Design review: a computed minibinder for a fibronectin type-III domain protein from Arctia plantaginis

The surface covered here is mostly the face and edge of target β-strands, with a few loop residues at the rim. It mixes greasy and aromatic side chains with scattered charges, and it offers exposed strand backbone that another strand can pair with. The target is the fibronectin type-III domain-containing protein of the moth Arctia plantaginis, and the binder is a small protein of 84 residues. Everything below, structures and outcomes alike, was computed by a model scoring the interface; nothing was measured.

Target sequence: MKILYFLSLVVFCNGLPLNSAPENVQTTTFINPDETELYFVVTWDKVESSDAADPILGYKVKVFEGKVNVTHVTKADGSKVTELDIDLENEPQEPSVEVAEIDVSADKNEYTYHNMKEKVRYEVAVQAYTAKSVGPESKRSKFVWA

Starting binder sequence: GKITEPIAILDKDTGKIMRVELEIDDEGNVELELEFEGSKEEFEKLYNAAKRIMLRILKEVLGLEELVEEVKKQFEEQKEEFEQ

Predicted starting complex, target first:
Amino acid sequence: MKILYFLSLVVFCNGLPLNSAPENVQTTTFINPDETELYFVVTWDKVESSDAADPILGYKVKVFEGKVNVTHVTKADGSKVTELDIDLENEPQEPSVEVAEIDVSADKNEYTYHNMKEKVRYEVAVQAYTAKSVGPESKRSKFVWA
Amino acid sequence: GKITEPIAILDKDTGKIMRVELEIDDEGNVELELEFEGSKEEFEKLYNAAKRIMLRILKEVLGLEELVEEVKKQFEEQKEEFEQ
């Protein structure tokens, strides 16, 4: 037997790290007309494992809470403008706090979160995992529920 | 920055959804959009709820009372567009 080929095969048979994050993480907030039910649904595109021997086992949904700030400014011409300090592209001054971490089975690409609060800035990230690896977090979906 | 995240008003009796998107730009310009498919009666029920909810949020939670009249105006414009 060619020992060099066997050693090379063993090295290449080590699991490949999971390096893909779920794409298209989207959130939608739902409320009923009498305002007695409030929740959001997060969806994402499924991740495919690059290693068929180490398939996706599930997704971890992480929910973060932060503060909502609203700033009112007056322009130089005397007109008033509203500037919301909820710029969803920028990091807030105070860091968001992880409040939930939910495991979702691999055959699903959605989760419903029922513990929403008013006046909270939410951020949601999703990451895939296998038996051997935990993949990177997705881009966070960021939104405010008032 | 803008607020672009949609809010969905769900009528459990009919399963109908009205999606509400409110955008406010850095200059304070407001753009409201409603998305709905259904009968006029189904529209009016959800429209009244969406308007009440969005105005409450605007005034009581966001503290943006100066925008209330413009948002009301845009709700009426969206209603007129649906009825055409």

In the starting model, the binder's first strand lies along the target strand that holds Thr29 and Ile31. Binder Ala8 and Leu10 pair with it through backbone hydrogen bonds, while Ile3, Glu5, Ile7 and Ile9 rest on target side chains. The binder's first helix brings Arg52, Ile53, Arg56, Ile57 and Val61 to the target's Pro33, Glu35, Trp145 and Ala146. Leu64 and Glu66 reach the patch around Thr82. Each round below changed the best design so far, called the reference, and a variant replaced it only if it was predicted to be better.

The first round paired E5K, on the first strand, with R56N, on the first helix. In the reference, Glu5 lay against target Phe143, and Arg56 formed salt bridges with target Glu35 and Glu118. Together the substitutions are expected to hurt badly, and the reference stayed. The model could not place this variant with confidence, so its contacts cannot be read. One plausible factor is charge: Lys5 reverses it, and Asn56 cannot form a salt bridge with either glutamate. The two effects cannot be separated here.

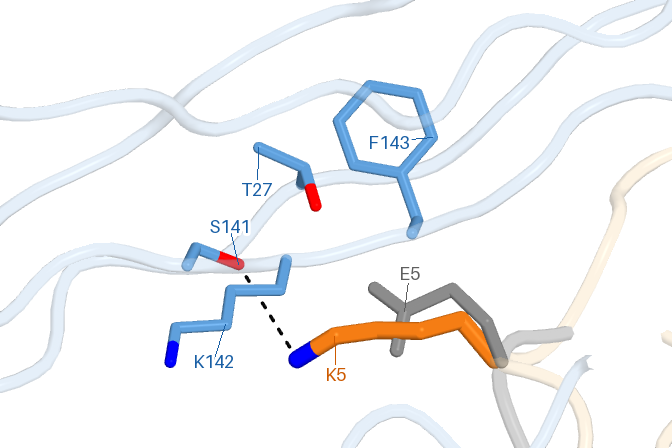
Close-up of E5K near target Lys142 and Phe143, with the old side chain gray, the new one orange and the target's residues blue. Each close-up shows one of several predicted models, with close polar atoms joined by dashes; the text follows the consensus of the predictions, so the two can differ.

Next came L10V, in the middle of the binder's first strand, where Leu10 shared a backbone hydrogen bond with target Ile31. The predicted effect was neutral, so the reference was kept. Val10 held that backbone bond and also touched target Phe30, while the contacts of Lys12 with Glu37 and of Arg56 with Glu118 fell away. Valine is a slightly smaller greasy residue that is at home in a strand, which probably explains why the swap was tolerated.

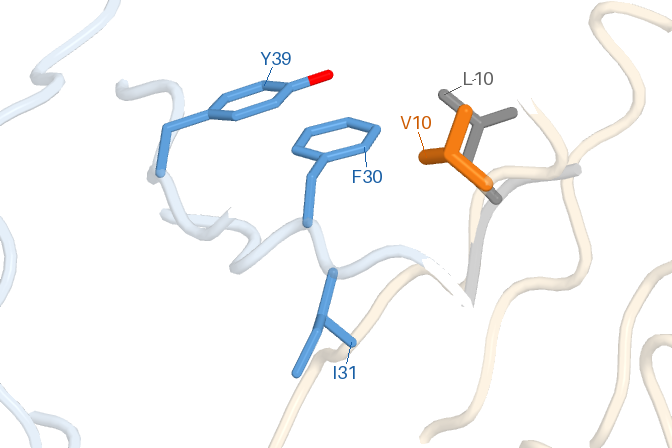
Close-up of L10V beside target Phe30 and Ile31.

The third round joined I9S, on the same strand, to K12R, in the loop that follows. Ile9 had rested on target Pro33, and Lys12 had made a salt bridge with target Glu37. This pair is expected to hurt a great deal, and it was not adopted. No trustworthy placement came out of the model. Arginine keeps the positive charge of lysine, whereas serine gives up most of the greasy surface facing Pro33, so I9S is the likelier cause, though the pair does not prove it.

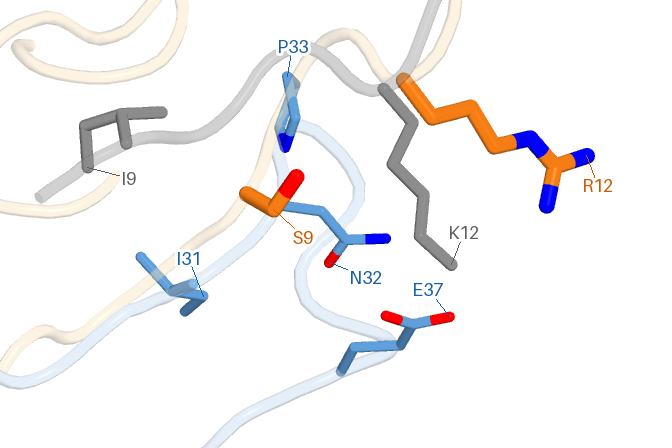
Close-up of I9S and K12R, laid onto the earlier design's pose, near target Pro33 and Glu37.

V61I and L64F were then tried together near the end of the first helix. Val61 had touched target Lys119 and Ala146; Leu64, in the loop beyond, had covered target Val70, Thr82 and Leu84. The combination is expected to make little difference, and the reference remained in place. Ile61 moved to Glu118 and Lys119, Phe64 kept Thr82 and Leu84, and Glu66 lost its hydrogen bond to target His72. Both new residues are greasy like the old ones, which may be why the losses and gains roughly balanced.

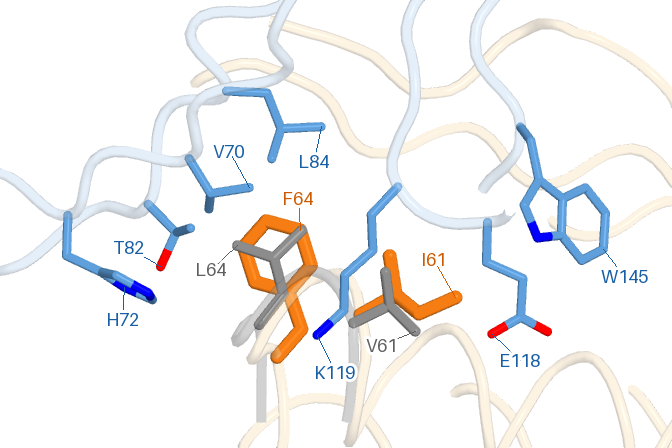
Close-up of L64F and V61I with target Thr82, Leu84, Glu118 and Lys119.

The fifth round combined R56A and E60N on the first helix. Arg56 carried the salt bridges to target Glu35 and Glu118, while Glu60 had no steady contact with the target. The pair is expected to hurt, so it was set aside. Neither Ala56 nor Asn60 held a lasting contact, and some of the packing by Ile3, Val61 and Leu64 also went. Losing the positive charge opposite two glutamates is the most likely reason, since Glu60 had contributed nothing visible.

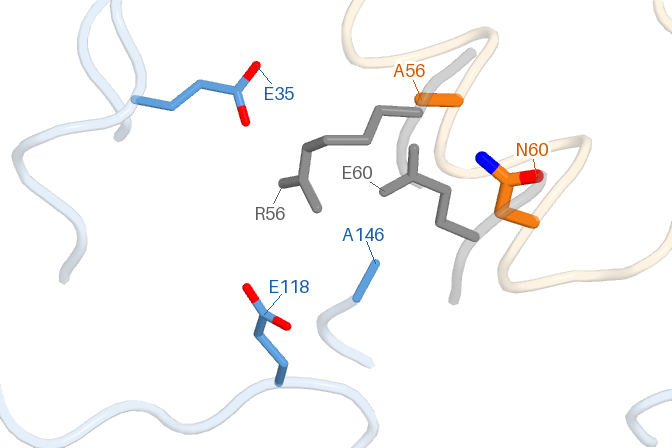
Close-up of R56A and E60N near target Glu35, Glu118 and Ala146.

L46F followed, early in the first helix, where Leu46 only grazed target Pro33. This one, too, is expected to hurt, and the reference did not change. Phe46 did settle on Pro33, and Leu10 and Asp11 gained contacts nearby, but Ile3 lost Leu84, Arg56 lost Glu118 and Leu64 lost Val70. The larger aromatic ring may have cost more elsewhere than it gained at Pro33, although the contacts alone do not settle the matter.

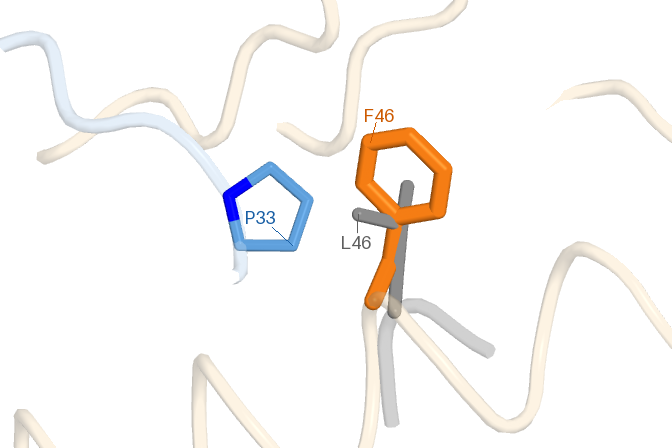
Close-up of L46F at target Pro33.

L64F was next tested alone. In the reference, Leu64 covered target Val70, Thr82 and Leu84. The model expects it neither to help nor to hurt, so it was not carried forward. Phe64 now lay on target Ile86, while Glu66 lost its hydrogen bonds to His72 and Thr82. A greasy side chain of either shape probably finds enough greasy surface here, in line with the earlier round that included the same substitution.

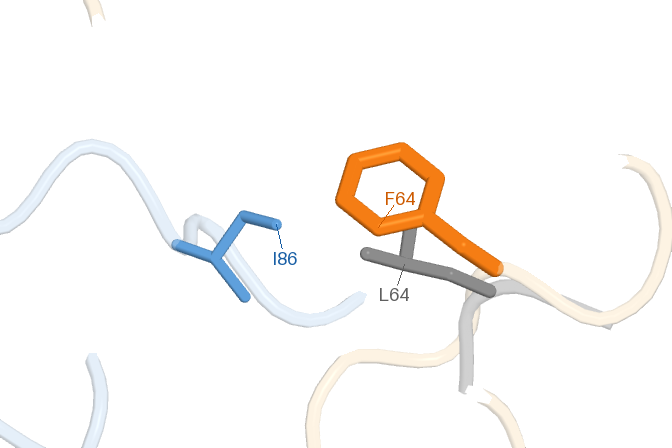
Close-up of L64F, with the old binder laid onto the new pose, at target Ile86.

The eighth round put K12N together with R52I. Lys12 formed the salt bridge with target Glu37, and the side chain of Arg52 hydrogen-bonded to the backbone of target Pro33. The prediction was a large loss, and the reference held. Again the variant had no reliable placement. Both substitutions remove a positive charge, and isoleucine cannot replace the hydrogen bond from Arg52; either or both could be responsible.

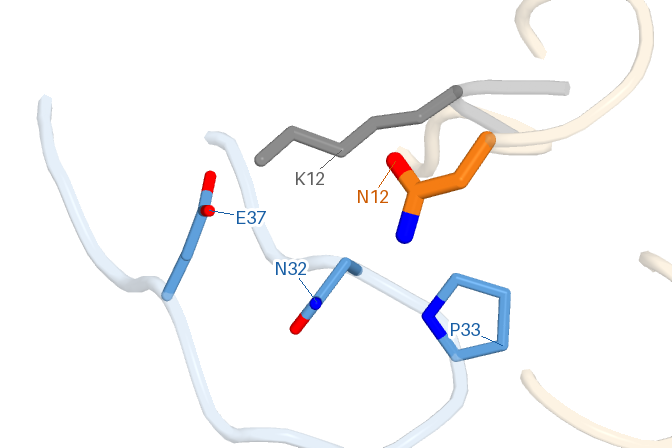
Close-up of K12N, laid onto the earlier design's pose, near target Asn32, Pro33 and Glu37.

V61A trimmed the residue on the first helix that had touched target Lys119 and Ala146. It is expected to help greatly, and it became the new reference. Ala61 rested on target Val144 and Ala146, the side chain of Glu5 now hydrogen-bonded to the backbone of Val144, Pro6 paired with the backbone of Thr29, and Lys12 touched Asn32. Arg56 lost Glu118, and Ile57 lost Ala146. The smaller side chain probably let the helix and strand sit better against the target, and that seems to have outweighed the lost contacts.

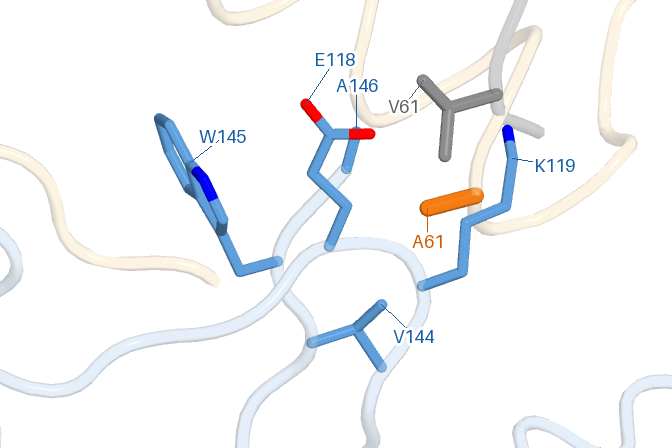
Close-up of V61A with target Lys119, Val144 and Ala146.

On this new reference, L62M changed the neighboring helix residue, Leu62, which lay on target Val144. The change is expected to hurt badly, so the reference stayed. Met62 turned up on target Ile86 instead, and the whole binder shifted: Ile3 lost Ile86, Glu5 lost its bond to the backbone of Val144, and Lys12 lost Asn32. Methionine is greasy too but longer and more flexible, and it may not hold the position that leucine does.

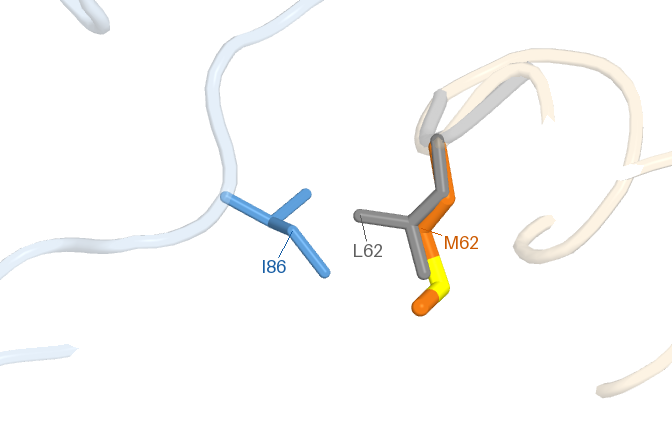
Close-up of L62M, with the old binder laid onto the new pose, at target Ile86.

E27D came next, in a binder loop where Glu27 made only a glancing contact with target Thr82. No real change was predicted, and the reference went on unaltered. Asp27 had no steady contact at all. The charge is the same and the side chain merely shorter, so little was probably at stake.

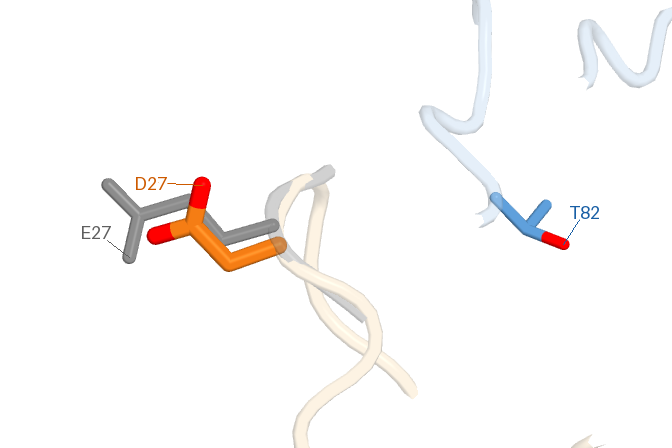
Close-up of E27D near target Thr82.

The twelfth round paired P6K and L10V on the first strand. Pro6 and Leu10 each contributed a backbone hydrogen bond, to target Thr29 and Ile31 respectively. Together they are expected to help, and the variant became the reference. Both backbone bonds survived, and Lys6 added a hydrogen bond to target Gln26 and packing on Thr28. Because L10V alone had been neutral in an earlier background, the new Lys6 contacts are the likelier source of the gain, but P6K was never tested by itself.

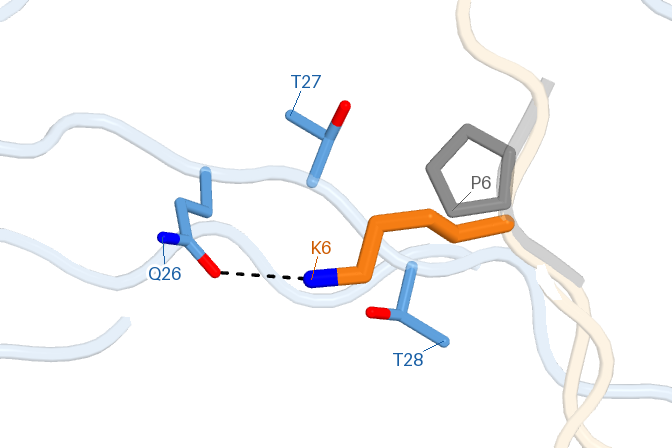
Close-up of P6K with target Gln26 and Thr28.

A8T and K45W were then made together. Ala8, on the first strand, paired with the backbone of target Thr29 and Ile31 and rested on Phe30; Lys45, on the first helix, only brushed Pro33. A severe loss is expected, and the pair was dropped. The model gave no dependable placement. Threonine is bulkier than the alanine it replaces against Phe30, and tryptophan is far larger than lysine, so crowding is a reasonable guess, with no way to say which residue caused it.

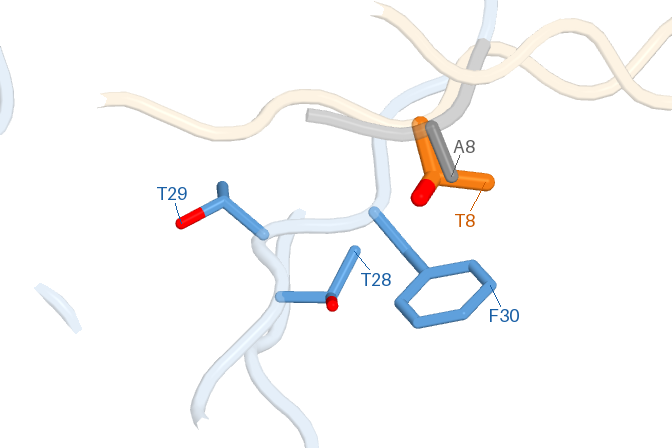
Close-up of A8T, laid onto the earlier design's pose, near target Thr29 and Phe30.

K12D reversed the charge in the loop after the first strand. Lys12 touched target Asn32 and formed the salt bridge with target Glu37. Even so, the predicted result was level with the reference, which was retained. Asp12 hydrogen-bonded to Asn32 but sat close to target Asp34, a like charge. The new hydrogen bond may have offset the lost salt bridge, and small contacts shifted elsewhere in both directions.

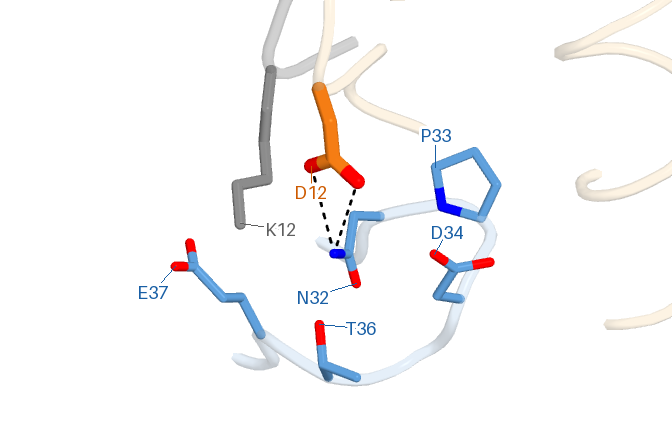
Close-up of K12D with target Asn32, Asp34 and Glu37.

S39T altered a binder loop residue, Ser39, that had no steady contact with the target. It is expected to leave binding much as it was, and the reference was unchanged. Thr39 made no steady contact either. With a similar polar side chain away from the interface, a flat result is unsurprising.

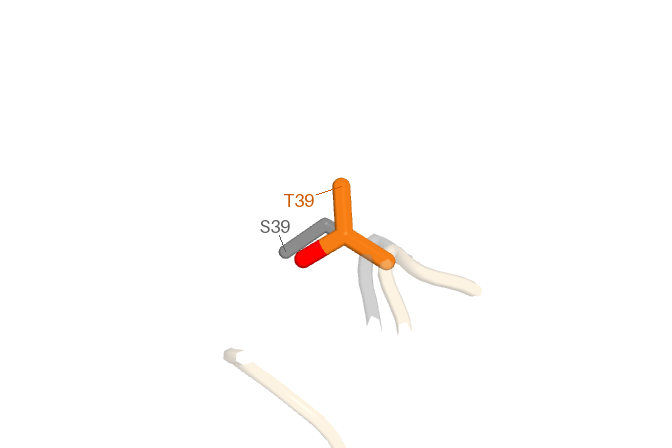
Close-up of S39T, where no target residue lies close enough to be drawn.

E60K swapped the charge at the helix position changed earlier alongside Arg56. Glu60 only skimmed target Lys119. No meaningful effect is expected, and the reference carried on. Lys60 came just within reach of Lys119 and Ala146. A side chain at the margin of the interface probably has little influence, whichever charge it carries.

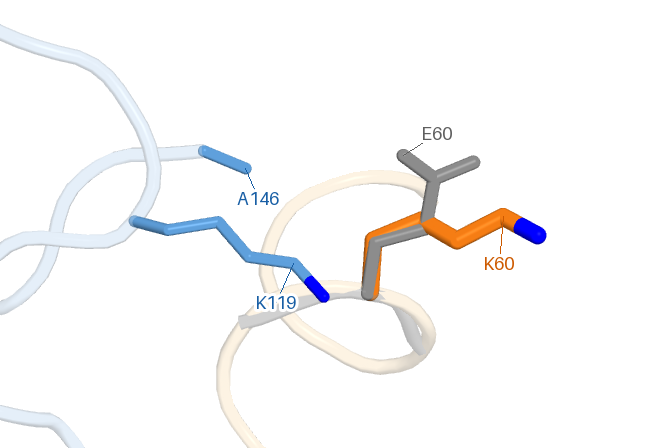
Close-up of E60K near target Lys119 and Ala146.

E5Q and K6R were tested together on the first strand. Glu5 touched target Phe143 and Val144 and hydrogen-bonded to the backbone of Val144; Lys6 hydrogen-bonded to Gln26, touched Thr28 and paired with the backbone of Thr29. The model saw no clear difference, so neither was adopted. Gln5 kept Phe143 and the bond to the backbone of Val144, while Arg6 stayed on Gln26 and Thr28 and kept its backbone pairing. Similar size and polarity at both positions probably explain the tie.

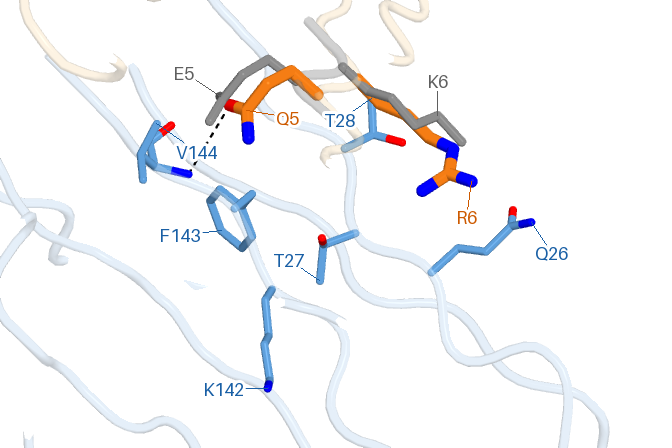
Close-up of K6R and E5Q with target Gln26, Thr28, Phe143 and Val144.

K12D returned, this time with N48E on the first helix. Lys12 still held target Asn32 and Glu37, and Asn48 had no steady contact. The pair is expected to be about neutral, and the reference stood. Asp12 again bonded to Asn32 near Asp34, Leu46 lost Pro33, and Glu48 touched nothing steadily. That agrees with K12D alone and suggests that N48E adds little.

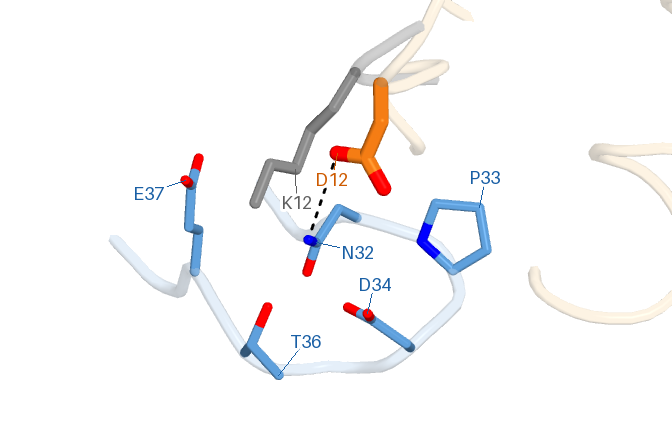
Close-up of K12D with target Asn32, Asp34 and Glu37.

E33S, on the binder's third strand, was joined to E83L, near the end of its second helix. Neither glutamate had a steady contact with the target. The expected effect is negligible, and the reference was not replaced. Ser33 and Leu83 made no steady contacts, which fits positions lying away from the interface.

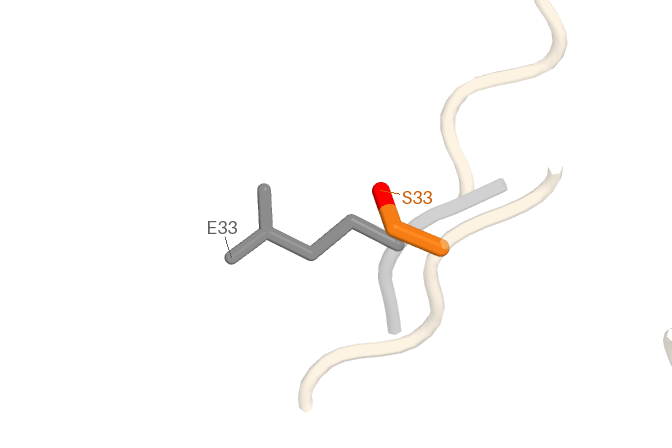
Close-up of E33S, where no target residue lies close enough to be drawn.

The best design overall is therefore the one from the twelfth round, which carries P6K, L10V and V61A relative to the start and is predicted to bind far better than it.

Final binder sequence: GKITEKIAIVDKDTGKIMRVELEIDDEGNVELELEFEGSKEEFEKLYNAAKRIMLRILKEALGLEELVEEVKKQFEEQKEEFEQ

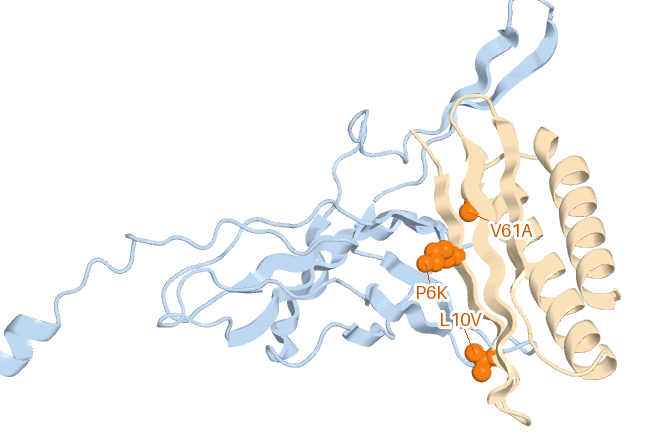
The whole final complex, with the target pale blue, the binder pale orange and the side chains that differ from the start shown as orange spheres.

The predictions favor a binder whose first strand pairs with the target strand around Thr29 and Ile31. Position 10 on it accepts leucine or valine. Position 6 appears to suit a long, positively charged side chain that reaches Gln26 and Thr28, and position 5 one that can hydrogen-bond to the backbone of Val144, whether glutamate or glutamine. Small Ala8 and greasy Ile9 are best left alone, though each was changed only alongside another residue.

On the first helix, position 61 favors small alanine over valine, and position 62 favors leucine over methionine. Position 46 does better with leucine than with phenylalanine. Arginines at 52 and 56 look worth keeping for Pro33 and Glu35, with the caution that neither was tested alone. Position 64 takes leucine or phenylalanine. Lysine at position 12 can give way to aspartate, so its salt bridge with Glu37 does not seem essential. Positions 27, 39 and 60 had little predicted influence, so effort is better spent on the strand and the helix face. What to avoid is added bulk where the fit is close and the loss of greasy or positively charged side chains that already meet their match on the target.